Scientist: The target is a Halobacteria ferredoxin subunit of nitrite reductase or a ring-hydroxylating dioxygenase, possibly just one domain of it.

Target sequence: MFFHRAYIPFVEMSERARLTTVETVRENRSWLFTIRDQYGEKDEAILVPCEDGVEAWINRCTHESQRLDAGRGAAIRDGKIICPKHGSMFDSCSGYCDNGEAADTTLPTVEIDVDGDTVYLTDDAATFVHEGGIDDGDGNVDEDDDDDGPASTSHIGL

Starting binder sequence: SEKFVLEYEGRKYYAVMEYIESEDTYDIRFYDEDGEEIIGDYKSLFNLTNEDLQLILDNYLNQ

Structure prediction before any mutation:
């Protein structure tokens, strides 16, 4: 009973989740959002600048699940994302860490696509839940009830 | 070494950064306003700015 694969007609789903813009990511250094994985569990991801575009990574240091961006922007220096606990640094473009406690590890990627200036979530194993961390939008944010904005803005400005 | 004053939710914190010439790296220690070390051993490949250190502190404390 694995029939869902047999009718992947949803490959034509044109409603990719719009996340944000490349300009927004550059202006804010990083952009934190919540996804639901293929098992229904929530996780956090961040968009970070890479060259003229952006890359998306799971928002946890690979050594100890320390958040890289805890809601005020990740610390990023010279194209490397800095873990706040031990100083391991992950390349913003590749996710690779060559130093410290997380050396020789790579952040799990989240697949995205940049179309013009707009960033979309395209990872088949992830569903966009809202902007911000898991606790920022926890499903009970009043703004979700009214949905006045272009996307789930569980945000911050509330 | 170089000292920085940081802040989180109305309380003061401090960072002390020391360049380690033999490694070409920076050792950093973070303290609360009572002088207690709060993050533990921290090593950076780069000379970090006050803004970098503030973000590191914010992300460490805002769990």

Colleague: Every structure and effect on binding here comes from computation, not experiment.

Scientist: Would proline in place of the binder's Leu45 tighten or loosen the grip on the target?

Colleague: Tighten it, by prediction, so this becomes the incumbent. Leucine in this loop rests against the target's Met89 and Asn99, while proline keeps only Met89. Elsewhere, binder Glu9 gains a salt bridge to target Arg72, and binder Gln63 engages target Gln66 and Arg67, though binder Asn59 loses a hydrogen bond to Gln66. Proline restricts the backbone, which may favor this seating.

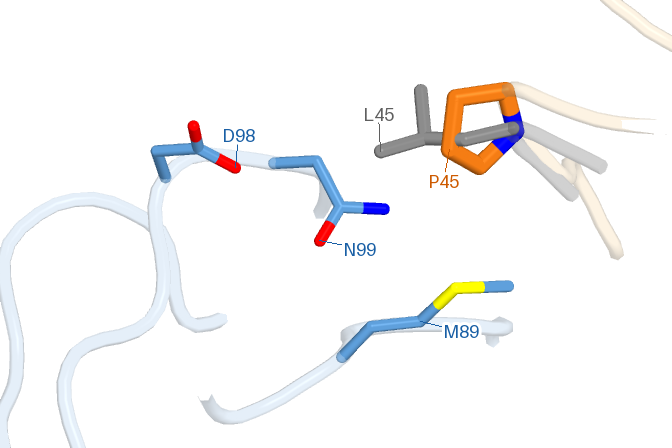
Proline in place of binder Leu45 near target Met89, Asp98 and Asn99, with the old side chain gray, the new one orange and target residues blue. Here and below, any dashes link polar atoms that lie close in one sampled model; the text counts only contacts that most of the models share.

Scientist: How would leucine in place of Phe46 change the binder's engagement?

Colleague: It greatly strengthens predicted engagement and is carried forward. Phenylalanine in this loop meets the target's Arg77, Lys80 and Met89. Leucine trades Lys80 for Asp78, and binder Pro45 now reaches target Asn99. The smaller, branched side chain probably fits here more comfortably than a flat ring.

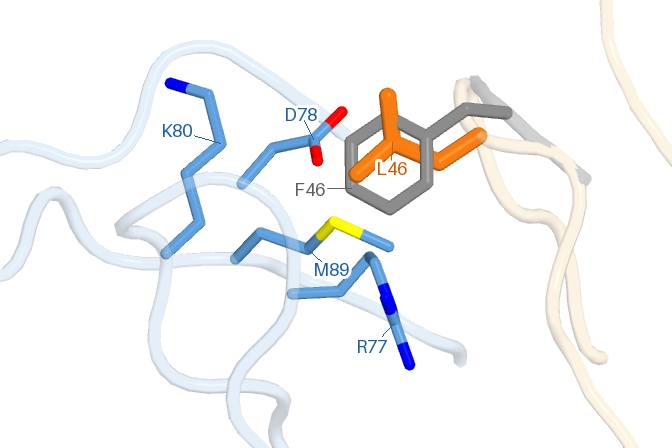
Leucine in place of binder Phe46, with target Arg77, Asp78, Lys80 and Met89.

Scientist: Should I expect valine in place of the binder's Ile56 to boost binding?

Colleague: No, expect about the same, so the incumbent stays. From the helix, isoleucine touches the target's Ile82 and Pro84. Valine, one carbon shorter, reaches only Pro84, while binder Ile39 picks up target Lys85. The lost contact seems either minor or compensated.

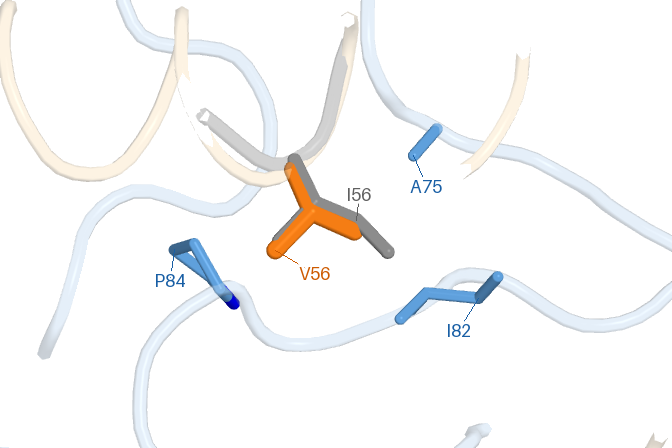
Valine in place of binder Ile56, with target Ala75, Ile82 and Pro84.

Scientist: True or false: leucine in place of Asp41 would cost the binder some binding.

Colleague: True, the model has it losing binding, and we keep aspartate. That loop residue only grazes the target's His86, whereas leucine lies against His86 and Gly87. Binder Leu48 and Ile56 gain contacts too. But binder Tyr42 loses its hydrogen bond to the target's Cys83 backbone and its hold on Pro84 and Lys85. Dislodging that neighboring ring may outweigh the gains.

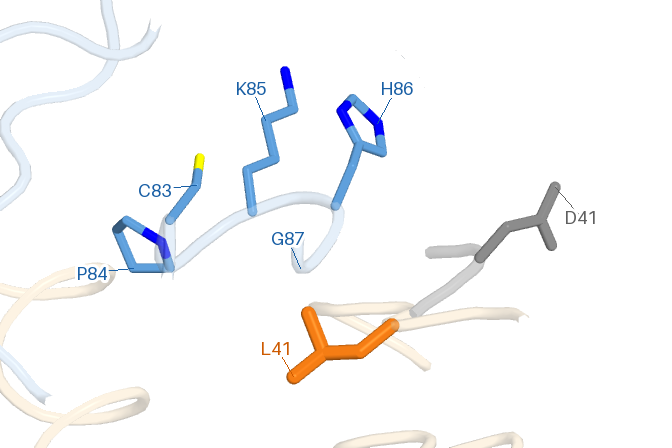
Leucine in place of binder Asp41, with the old binder laid onto the new pose and target Cys83, Pro84, Lys85, His86 and Gly87 drawn.

Scientist: Summarise the binding consequence of putting leucine back in place of the binder's Pro45.

Colleague: Reduced binding is predicted, so proline stays. Both residues touch the target's Met89 and Asn99. With leucine, binder Asp58 gains a salt bridge to target Arg72 and binder Asn59 recovers its bond to target Gln66, but binder Gln63 lets go of target Gln66 and Arg67. This again suggests that proline acts through the binder's overall seating.

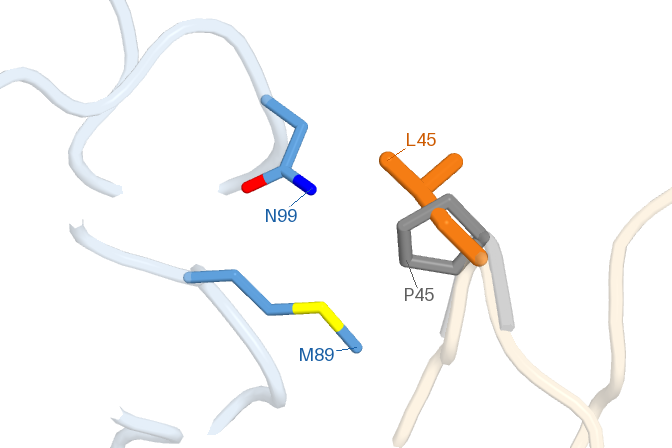
Leucine in place of binder Pro45, with target Met89 and Asn99.

Scientist: Would tyrosine in place of the binder's Asp52 tighten or loosen the grip?

Colleague: Loosen it greatly, according to the prediction, so it is set aside. Aspartate on the helix forms a salt bridge with the target's Arg77. Tyrosine still touches Arg77 and hydrogen-bonds to the target's Ile76 backbone, but offers no negative charge. Binder Asn47 gains a bond to Arg77, while binder Gln63 loses contacts. Giving up the charge pair for a bulky ring is the likely cost.

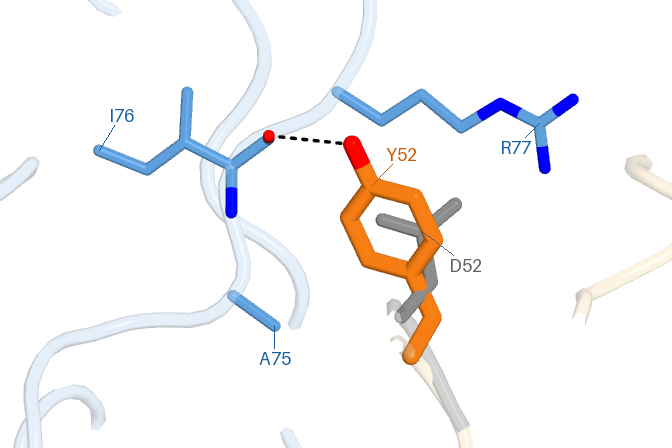
Tyrosine in place of binder Asp52, with target Ala75, Ile76 and Arg77.

Scientist: How would glutamate in place of Asp58 change the binder's engagement?

Colleague: It leaves modelled engagement about unchanged, and the incumbent stands. Aspartate on the helix lies against the target's Arg72, while the longer glutamate only brushes it. Binder Asn59 also loses its bond to the target's Leu68 backbone. Apparently neither contact is critical, though with both residues acidic, this mutation doesn't test the charge.

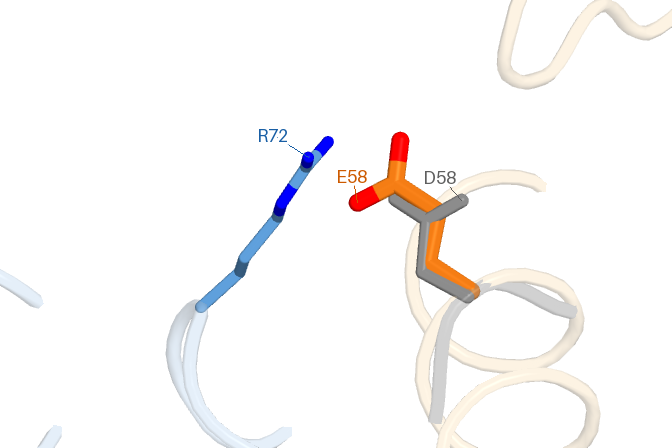
Glutamate in place of binder Asp58, with target Arg72.

Scientist: Should I expect valine in place of the binder's Gln63 to boost binding?

Colleague: No, expect a decline, so glutamine remains. At the binder's tip, it sits against the target's Gln66 and Arg67 and hydrogen-bonds to the Arg67 backbone. Valine hardly reaches Arg67, and its side chain cannot form that bond. Binder Asn59 regains its bond to Gln66, which seems too little compensation.

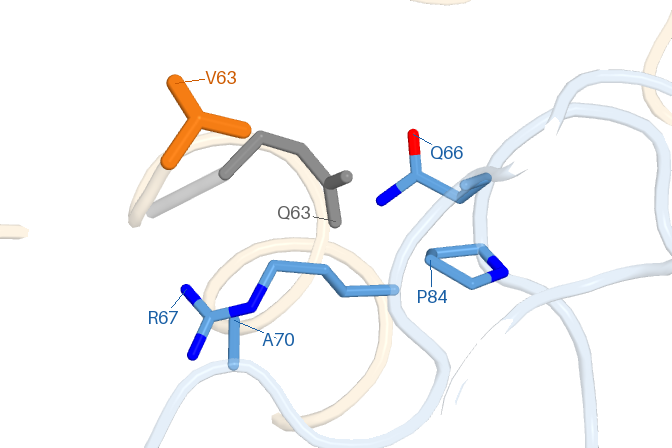
Valine in place of binder Gln63, with target Gln66, Arg67, Ala70 and Pro84.

Scientist: True or false: leucine in place of Asn62 would cost the binder some binding.

Colleague: True, a loss is predicted, and this step is dropped. Asparagine near the helix end hydrogen-bonds to the target's Ala70 backbone, while its own backbone bonds to target Arg67. Leucine contacts target Ala70 and Arg72 but makes neither bond, and binder Gln63 loses its bond to the Arg67 backbone. This target loop appears to prefer polar partners over similarly sized hydrocarbon.

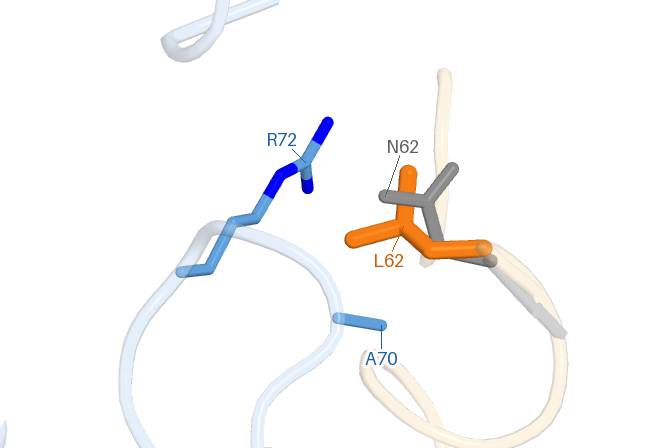
Leucine in place of binder Asn62, with target Ala70 and Arg72.

Scientist: Summarise the binding consequence of alanine in place of the binder's Thr49.

Colleague: Essentially unaltered binding, as computed, so threonine stays. In this comparison, either residue in the loop makes only glancing contact with the target's Arg77. The threonine hydroxyl seems dispensable.

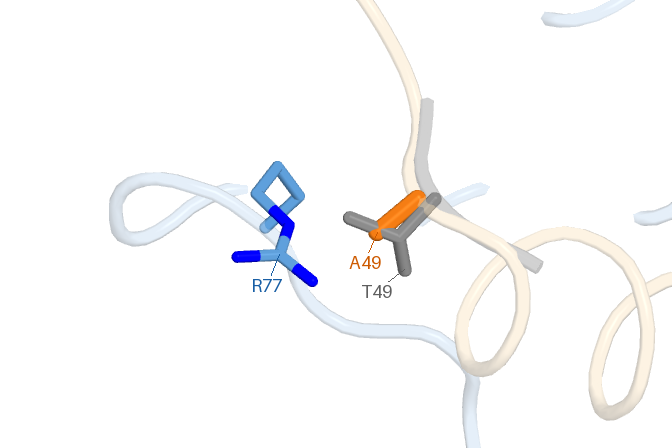
Alanine in place of binder Thr49, with target Arg77.

Scientist: Would histidine in place of the binder's Asn59 tighten or loosen the grip?

Colleague: The prediction is a much looser grip, so we keep asparagine. From the helix, it hydrogen-bonds to the target's backbone at Leu68, Ala70 and Gly73, and nestles against Asp69, Ala70 and Pro84. The histidine variant cannot be placed reliably, so its contacts are unknown. Plausibly, a ring cannot fit where the small amide meets several backbone groups at once.

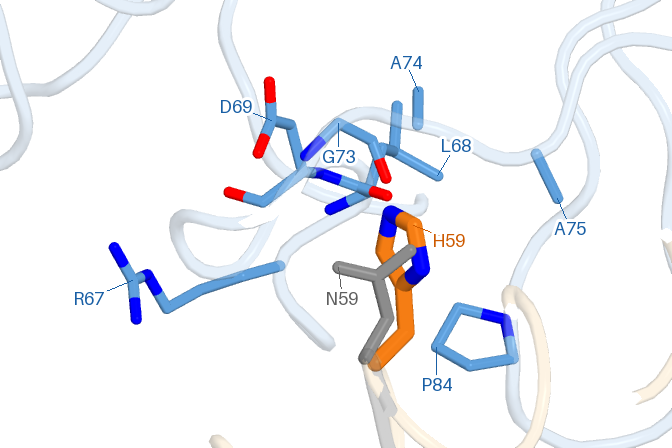
Histidine in place of binder Asn59, with the variant laid onto the earlier design's pose beside target Arg67, Leu68, Asp69, Gly73, Ala74, Ala75 and Pro84.

Scientist: How would tryptophan in place of Gln63 change the binder's engagement?

Colleague: It weakens predicted engagement and is not kept. Glutamine's contact with target Gln66 and its bond to the Arg67 backbone disappear, and tryptophan only skims Arg67. Since both small valine and large tryptophan fall short, the flexible amide probably matters more than size.

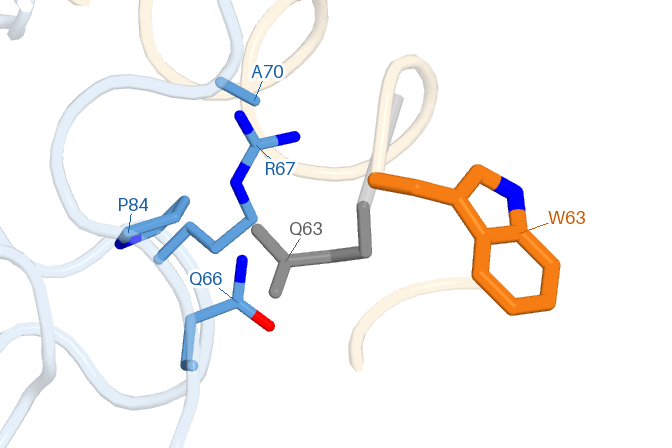
Tryptophan in place of binder Gln63, with target Gln66, Arg67, Ala70 and Pro84.

Scientist: Should I expect phenylalanine in place of the binder's Tyr42 to boost binding?

Colleague: Yes, a boost is predicted, and this becomes the incumbent. On this binder strand, either ring covers the target's Pro84, Lys85, His86 and Gly87. Phenylalanine simply lacks the hydroxyl that bonds to the target's Cys83 backbone. The contacts don't explain the gain, but perhaps that bond fails to repay the cost of taking the hydroxyl out of water.

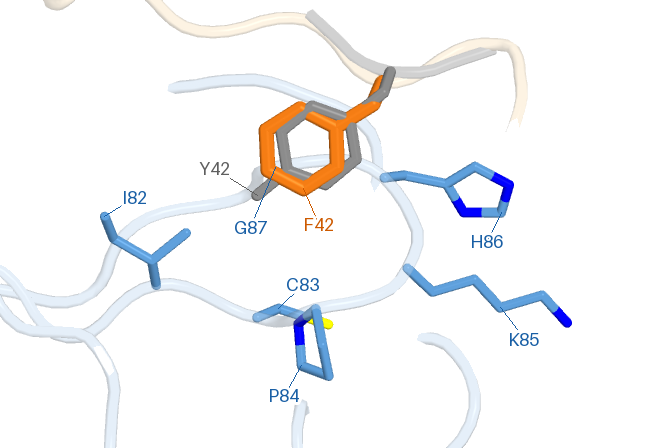
Phenylalanine in place of binder Tyr42, with target Ile82, Cys83, Pro84, Lys85, His86 and Gly87.

Scientist: True or false: on this incumbent, valine in place of Ile56 would cost the binder some binding.

Colleague: False; predicted binding is about the same, and isoleucine stays. Valine again keeps the target's Pro84 and gives up Ile82, which binder Leu48 now touches. Either branched hydrophobic residue seems adequate.

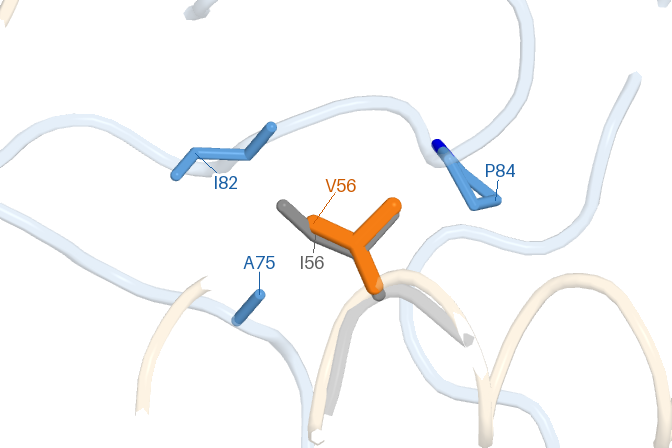
Valine in place of binder Ile56, with target Ala75, Ile82 and Pro84.

Scientist: Summarise the binding consequence of tryptophan in place of the binder's Leu48.

Colleague: Sharply reduced binding in the model, so leucine is kept. In this loop, leucine leans on the target's Arg77, whereas tryptophan meets Ile82. Binder Gln63 gains a bond to target Gln66, but binder Glu9 loses its salt bridge to target Arg72, binder Pro45 leaves target Asn99, and binder Asp52 sits less snugly on Arg77. Such scattered losses suggest the large ring shifts the whole binder.

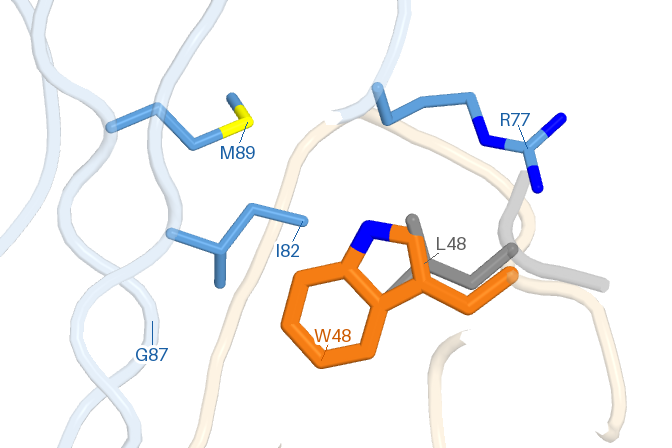
Tryptophan in place of binder Leu48, with target Arg77, Ile82, Gly87 and Met89.

Scientist: Would glutamine in place of the binder's Glu51 tighten or loosen the grip?

Colleague: Neither, likely, by prediction, so the incumbent holds. Glutamate on the helix has only marginal contact with the target's Arg29, and glutamine has no lasting contact at all. An opposite charge nearby seems to offer little without a close pairing.

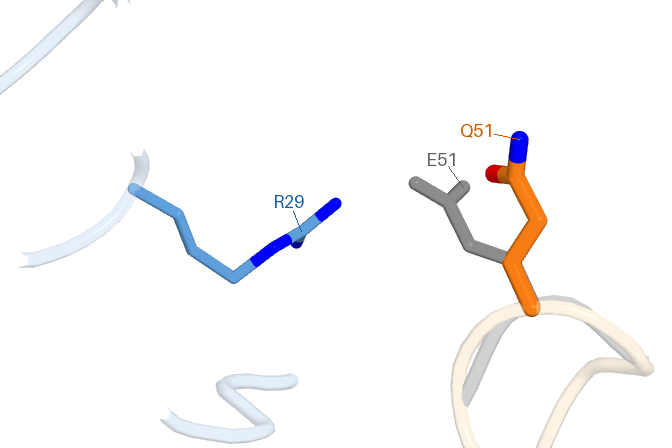
Glutamine in place of binder Glu51, with target Arg29.

Scientist: Which design comes out best overall?

Colleague: The one carrying Phe42, Pro45 and Leu46, which is predicted to bind far better than the start, with a confidently modelled interface.

Its sequence is: SEKFVLEYEGRKYYAVMEYIESEDTYDIRFYDEDGEEIIGDFKSPLNLTNEDLQLILDNYLNQ

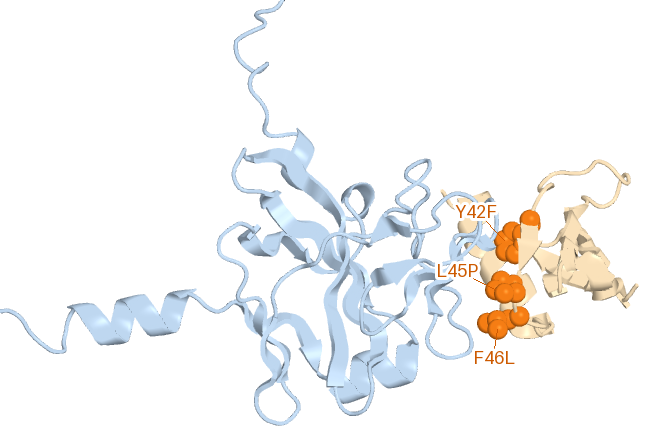
The whole final complex, with the target pale blue, the binder pale orange and side chains that differ from the start as orange spheres.

Scientist: What does this target want from a binder?

Colleague: The predictions favor amides facing the target's loop from Gln66 to Gly73, supplied by binder Asn59, Asn62 and Gln63. They favor an acid at binder position 52 to pair with target Arg77, and binder Glu9 similarly pairs with Arg72, though it is never mutated.

For nonpolar contact, they favor binder Phe42 over the target's Pro84 to Gly87, Pro45 and Leu46 by target Met89, and Leu48 against target Arg77. Binder position 56 accepts isoleucine or valine, and positions 49, 51 and 58 tolerate the modest changes tried.

They argue against large rings at binder positions 46, 48, 52, 59 and 63, against hydrophobic replacements for the amides, and against leucine at 41, where new contacts come with a displaced neighbor.